User: A phenylalanine sits at the heart of a largely helical site on my target, a DUF1878 family protein from Halobacillus.

Target: MSKIEGLKGKEFHLKLLLQIDEMSQYPFTKLVVEHGLSEKEYEQTIELVKELYYTYLEELGEGYIHQEHLLFHFAGMLNYKLPVEKTFIAMYEEQIYPGLMAKFIEWTTYKR

Starting minibinder: MSVEELFEEVEKNITTEYERKVYKMSKKNFKEFIEEMKERGEGPEEIEYIKRGYKGNLRIILRVLKRKKRRARQ

In silico complex, binder last:
């Protein structure tokens, strides 16, 4: 009982911190907190994107034109607590591998 | 569509071994994640929340795969 109430109290305090204007600069961090990622889950998410980013650069250097398989990989392997589209938009806005994230945004946006 | 039905639709649109390996791993990991939630005693509402979010992820994958297939035919 008291341990559960303590956790609810911490959740409320986190929500207050998330509403501070400066947190608008950290939308991916906000998602991590809001969705309750552990430190290990966070590190695994960053590692996933890092590996995809290096693959992205390597394929560009080799002349690949179509790299949407990277988005497939991201979407399939991303922690199930995180919604794919909100996550890559948030990572772009927080400047976490923004070159790759911009491509994910491009590939999911409607085109004529 | 259910998560299971969306996985089936994704599988129908896979064309490379790379995509198949990612698909198999993703499906396995999703099932394990759901089972771990059940083992922790998480209720059906929490499980459904995760499933609903993952359906969105699968719809994104499916859109990308179908677009890729249409381009390859041109």
């Amino acid at each position: 009982m008291s341990k559960i109430e303590g956790l609810k109290g911490k959740e409320f305090h986190l929500k207050l911190l998330l509403q501070i204007d400066e947190m608008s600069q950290y939308p991916f961090t906000k998602l991590v907190v809001e969705h309750g990622l552990s430190e290990k889950e966070y590190e695994q998410t960053i590692e996933l994107v890092k590996e995809l980013y290096y693959t992205y650069l390597e394929e560009l250097g080799e002349g690949y034109i179509h790299q949407e398989h990277l988005l497939f990989h991201f979407a399939g392997m991303l922690n199930y607590k995180l919604p794919v589209e909100k996550t890559f938009i948030a990572m772009y806005e927080e400047q976490i591998y923004p070159g790759l994230m911009a491509k994910f945004i491009e590939w999911t946006t409607y085109k004529r | 569509m259910s998560v299971e039905e969306l996985f089936e639709e994704v599988e129908k649109n896979i064309t490379t071994e790379y995509e198949r390996k990612v698909y198999k791993m993703s499906k396995k990991n999703f099932k394990e994640f759901i089972e771990e939630m059940k083992e922790r005693g998480e209720g059906p509402e929490e499980i459904e929340y995760i499933k609903r979010g993952y359906k969105g992820n699968l719809r994104i994958i499916l859109r990308v795969l179908k677009r890729k297939k249409r381009r390859a035919r041109q």

How do they meet?

Advisor: That residue is target Phe72, surrounded by binder Ile14, Glu19, Val22, Ile61 and Leu65. The binder's second and third helices also reach target Tyr80 and Glu68. All structures and outcomes here are computed predictions, not measurements.

User: Say what changing binder serine 26 to proline and phenylalanine 30 to lysine does to the interaction.

Advisor: It is predicted to loosen greatly, so the start remains the running best. Binder Ser26 hydrogen-bonds to the target's Gly76 backbone and binder Phe30 rests against target Tyr80, whereas the variant cannot be placed reliably. Proline may distort the helix and lysine removes an aromatic contact, but their effects are not separated.

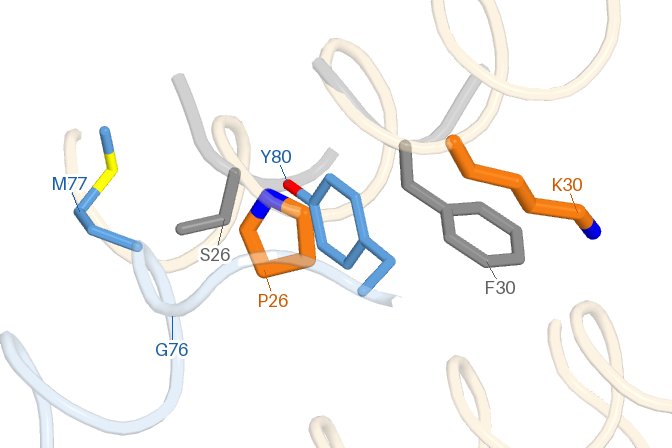
Serine 26 to proline and phenylalanine 30 to lysine, overlaid on the earlier pose, with old side chains gray, new ones orange and target Gly76, Met77 and Tyr80 blue. The close-ups each come from a single predicted structure, whose polar contacts are dashed; some don't hold up in repeat predictions, and the text doesn't count them.

User: I'm considering ordering glutamate 19 to lysine. Does it bind better or worse than the running best?

Advisor: Worse; predicted binding drops, and the design is set aside. Lysine keeps glutamate's contact with target Phe72 and adds His69, but binder Val22, Ile60 and Val64 each lose a hydrophobic contact. Reversing the charge may shift how the helices sit.

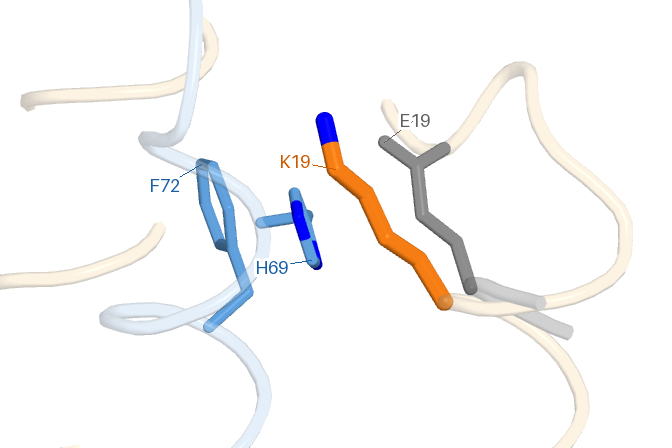
Glutamate 19 to lysine, beside target His69 and Phe72.

User: Does glutamate 19 to aspartate with serine 26 to asparagine disrupt association?

Advisor: Yes, modelled association weakens, so neither is kept. Aspartate still touches target Phe72, but asparagine lacks serine's hydrogen bond to target Gly76, and binder Asn29 leaves target Tyr80. Either substitution could be responsible.

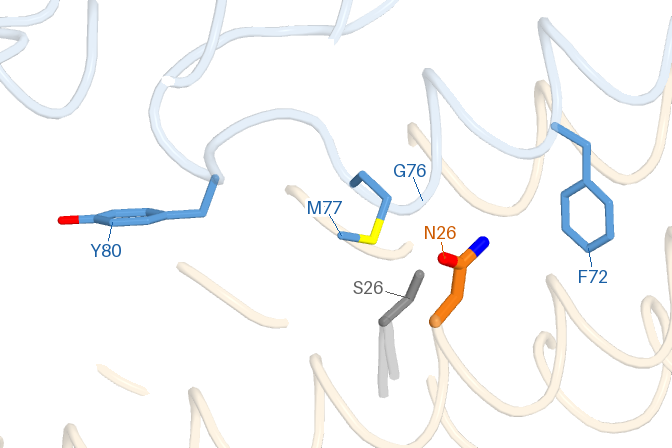
Serine 26 to asparagine, near target Gly76, Met77 and Tyr80.

User: Is arginine 73 to alanine bad news for binding?

Advisor: No, the prediction is good news, and this becomes the running best. Neither side chain has a steady target contact. Elsewhere on the third helix, binder Tyr54 gains a hydrogen bond to the target's Gly76 backbone, binder Asn57 switches its hydrogen bond from target Val84 to Ala75, and binder Ile60 reaches target Leu71. The benefit appears indirect, perhaps through how the helix settles.

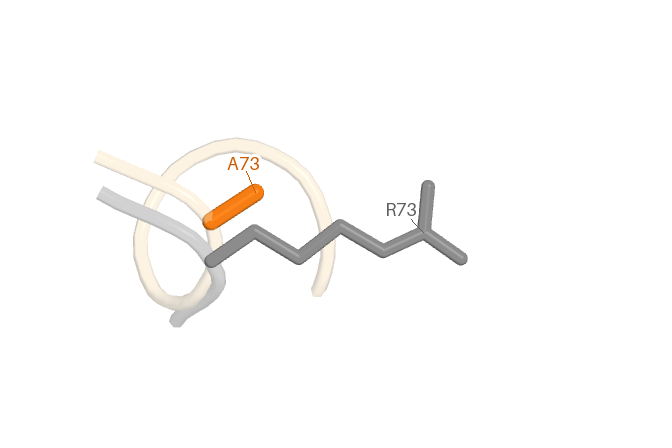
Arginine 73 to alanine, with no target residue near enough to draw.

User: Gain, loss or no change from tyrosine 18 to glutamine, isoleucine 61 to valine and arginine 71 to asparagine?

Advisor: A large predicted loss, and all are discarded. In the running best, the tyrosine meets target His69 and His73, the isoleucine covers target Phe72 and Ala75, and the arginine pairs with target Glu68. The variant has no dependable pose, possibly because smaller side chains weaken these patches together.

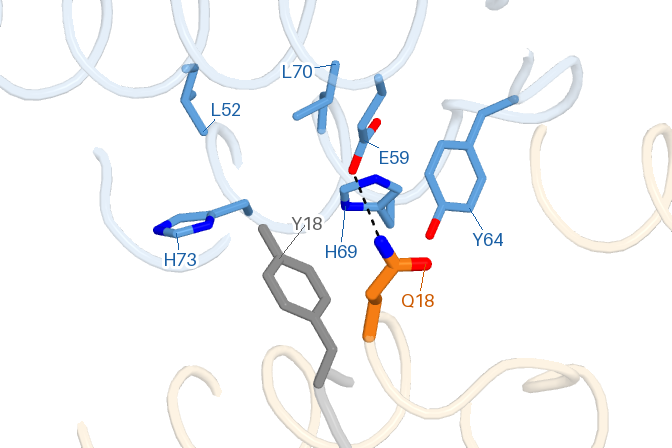
Tyrosine 18 to glutamine, near target His69, Leu70 and His73.

User: With glutamate 19 to asparagine, does the binder become less sticky?

Advisor: Yes, it is expected to be less sticky, so glutamate stays. Asparagine still touches target Phe72, but binder Tyr54 and Arg63 lose hydrogen bonds to the target backbone. Together with the lysine result, this suggests that negative charge helps here, though no direct contact explains why.

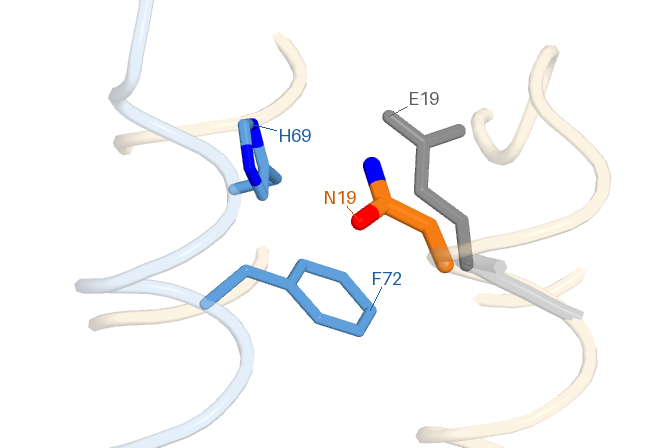
Glutamate 19 to asparagine, beside target His69 and Phe72.

User: What do methionine 25 to arginine and asparagine 57 to histidine do to the interaction?

Advisor: They tighten the predicted interaction, and both join the running best. Arginine keeps methionine's contact with target Met77. Histidine retains target Ala75 and Val84, adds a hydrogen bond to the Leu82 backbone, and lies against Leu78 and Tyr80. Its polar ring plausibly suits this mix of exposed backbone and hydrophobic side chains, though arginine may contribute too.

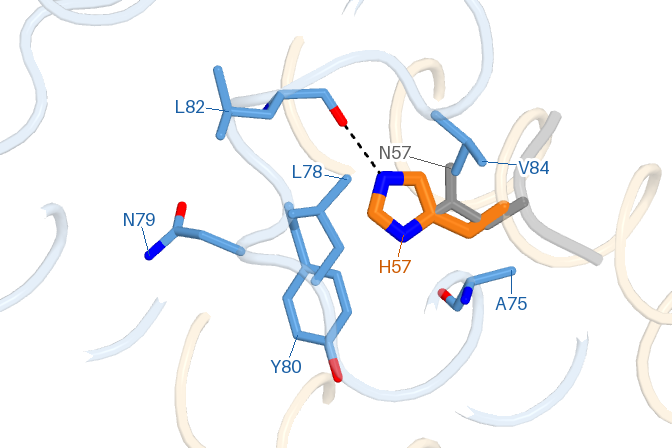
Asparagine 57 to histidine, among target Ala75, Leu78, Tyr80, Leu82 and Val84.

User: Would isoleucine 60 to valine bind better or worse?

Advisor: Neither; predicted binding is about the same, and isoleucine stays. Valine loses target Glu85 but still covers Leu71, Ala75 and Val84, which seems sufficient.

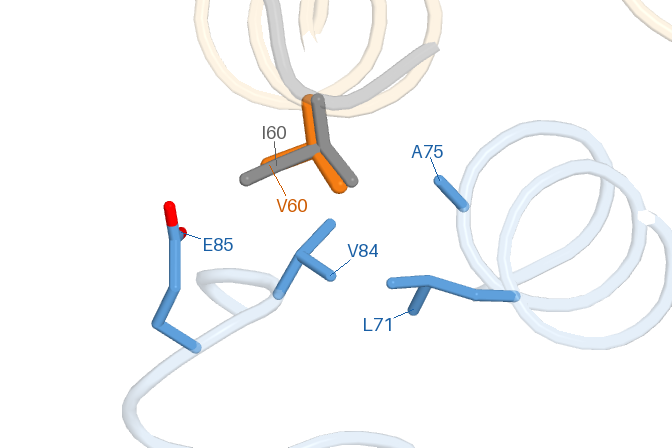
Isoleucine 60 to valine, with target Leu71, Ala75, Val84 and Glu85.

User: Do phenylalanine 30 to leucine and leucine 65 to tyrosine disrupt association?

Advisor: No, computed association is essentially unaffected, and neither is adopted. Binder position 30 loses target Tyr80, while tyrosine takes over leucine's contact with target Phe72. Other binder residues still touch Tyr80, perhaps cushioning the loss.

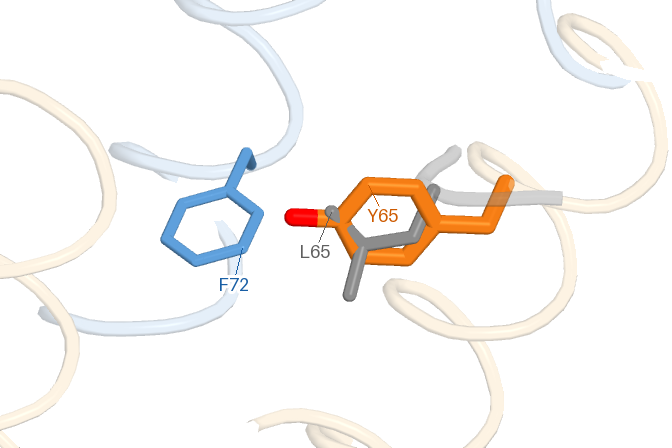
Leucine 65 to tyrosine, beside target Phe72.

User: Is glutamate 19 to leucine with isoleucine 61 to leucine bad news?

Advisor: Yes, very bad news for predicted binding, so the running best stands. Both original residues touch target Phe72, and the variant finds no convincing placement. Lost charge or altered branching beside that ring could be the cause.

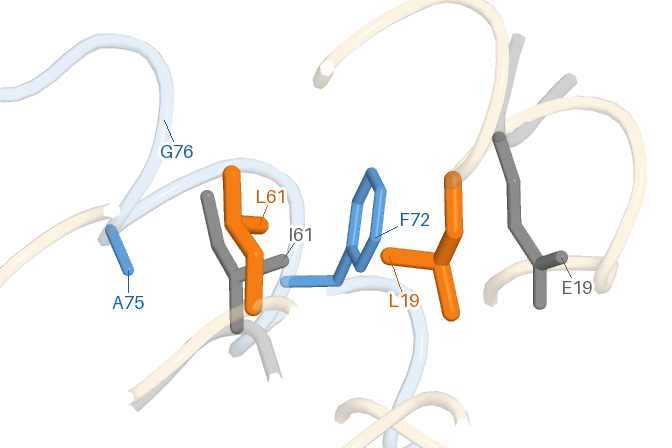
Glutamate 19 to leucine and isoleucine 61 to leucine, overlaid on the earlier pose by target Phe72, Ala75 and Gly76.

User: Gain, loss or no change from phenylalanine 33 to leucine, isoleucine 60 to alanine and isoleucine 61 to arginine?

Advisor: A large computed loss, and none carries forward. The phenylalanine normally meets target Tyr80 and Lys81, while the isoleucines cover target Leu71, Phe72, Ala75 and Val84. Reducing that cover and introducing charge probably suits the hydrophobic patch poorly, but no reliable pose confirms it.

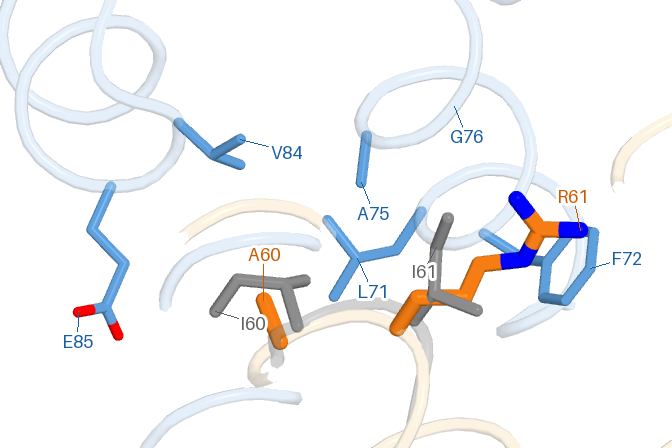
Isoleucine 60 to alanine and isoleucine 61 to arginine, overlaid on the earlier pose by target Leu71, Phe72, Ala75 and Val84.

User: With lysine 27 to leucine, phenylalanine 33 to aspartate and isoleucine 61 to methionine, is the binder less sticky?

Advisor: No, it is predicted to be stickier, and this design becomes the running best. Methionine keeps target Phe72 and Ala75 and extends to Gly76, where a flexible chain may fit the space glycine leaves. Aspartate retains target Tyr80 but loses Lys81, and binder position 27 has no steady contact before or after. Binder Val10 and Tyr49 also join the interface. No substitution can take sole credit.

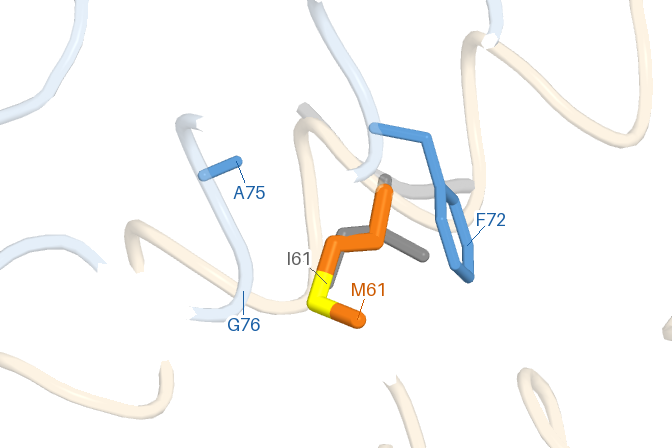
Isoleucine 61 to methionine, with target Phe72, Ala75 and Gly76.

User: Say what valine 10 to isoleucine and leucine 65 to phenylalanine do.

Advisor: Nothing notable; the modelled interaction holds, and the running best is unchanged. Both positions touch target Phe72 before and after, so extra bulk apparently adds little.

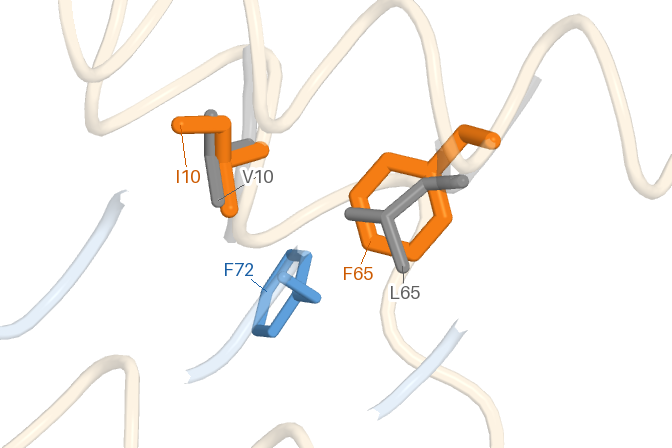
Valine 10 to isoleucine and leucine 65 to phenylalanine, beside target Phe72.

User: Is binding better or worse with serine 26 to methionine, glutamate 42 to alanine and histidine 57 to methionine?

Advisor: Neither; it is predicted to be similar, and none is kept. The methionines preserve contact with target Gly76, Tyr80 and Val84 but give up hydrogen bonds to the target backbone. Binder position 42, in a loop, has no steady contact either way. Those bonds seem dispensable in this combination, perhaps because nonpolar packing compensates.

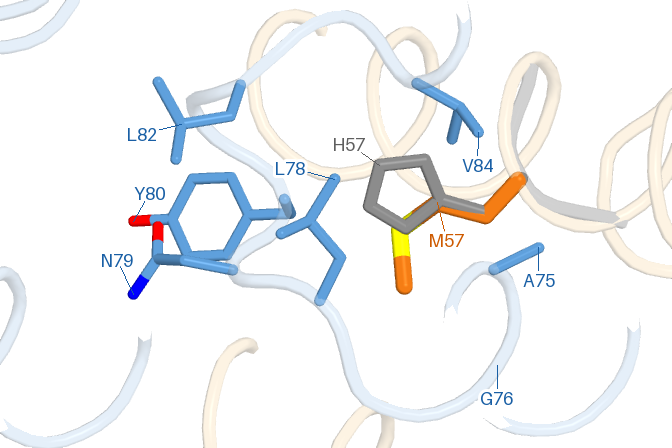
Histidine 57 to methionine, among target Ala75, Leu78, Tyr80, Leu82 and Val84.

User: Does isoleucine 60 to glutamine disrupt association?

Advisor: No, predicted association holds, and isoleucine remains. Glutamine still covers target Leu71, Ala75 and Val84, and its amide hydrogen-bonds to Glu85. A polar tip seems acceptable at this edge of the patch.

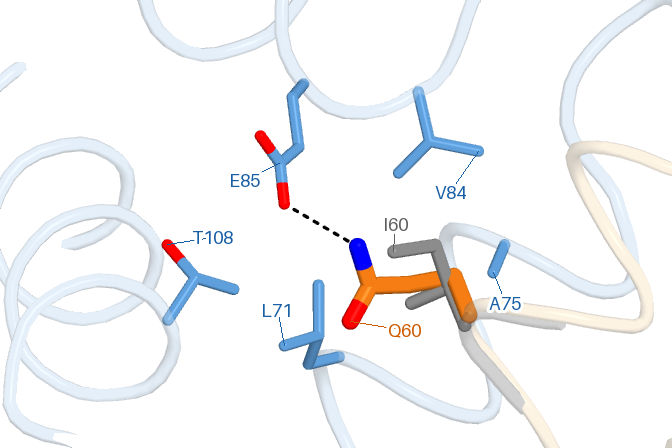
Isoleucine 60 to glutamine, with target Leu71, Ala75, Val84 and Glu85.

User: Is glutamate 19 to aspartate with arginine 71 to glutamate bad news?

Advisor: Neither good nor bad in the prediction, so the running best stays. Aspartate preserves the negative charge and the contact with target Phe72. Binder position 71 trades its salt bridge with target Glu68 for a nearby like charge. The contacts do not explain why that is tolerated.

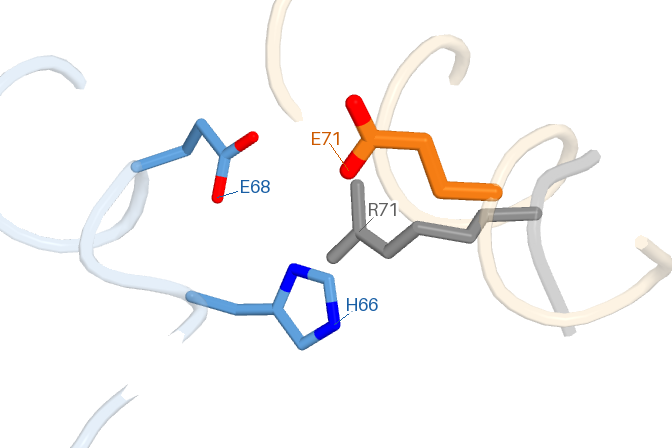
Arginine 71 to glutamate, near target His66 and Glu68.

User: Gain, loss or no change from aspartate 33 to glutamate?

Advisor: No appreciable change is predicted, and aspartate stays. Both acids lean on target Tyr80, so the added length seems immaterial.

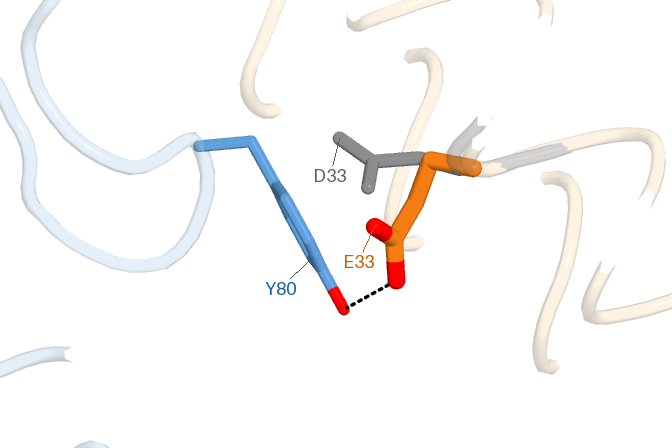
Aspartate 33 to glutamate, beside target Tyr80.

User: Which design is best overall?

Advisor: The one combining arginine 73 to alanine, methionine 25 to arginine, asparagine 57 to histidine, lysine 27 to leucine, phenylalanine 33 to aspartate and isoleucine 61 to methionine. Its predicted binding is far better than the start's, with a confidently modelled interface.

Final sequence: MSVEELFEEVEKNITTEYERKVYKRSLKNFKEDIEEMKERGEGPEEIEYIKRGYKGHLRIMLRVLKRKKRRAAQ

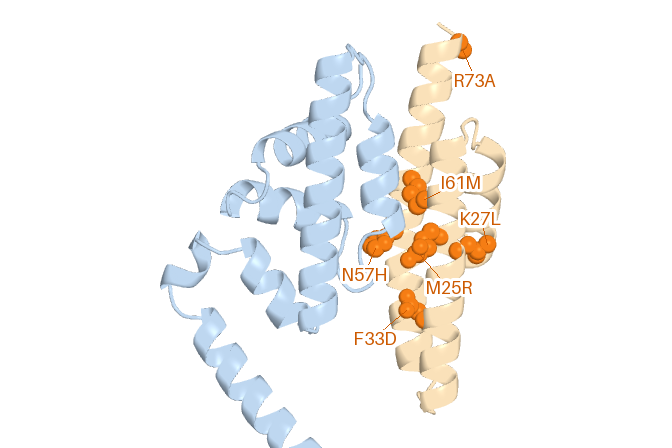
The final complex, with the target pale blue, the binder pale orange and substituted side chains as orange spheres.

User: What does this target want from a binder?

Advisor: The predictions favor hydrophobic cover over target Leu71, Phe72, Ala75 and Val84, supplied by binder Val10, Val22, Ile60, Met61, Val64 and Leu65. Binder position 60 also accepts valine or glutamine, and 65 accepts aromatic rings in the pairs tried. Binder position 19 appears to prefer an acid.

In the best design, binder Tyr18 lies against target His69 and His73, and binder His57 meets the loop around target Tyr80, although methionine serves at 57 in one combination. The hydrogen bond from binder Ser26 and the salt bridge from binder Arg71 look replaceable.

The predictions argue against lysine or asparagine at binder position 19. With less certainty, because the substitutions come in groups, they also discourage proline in the second helix, shrinking several contact residues at once, and placing a positive charge at binder position 61 against target Phe72.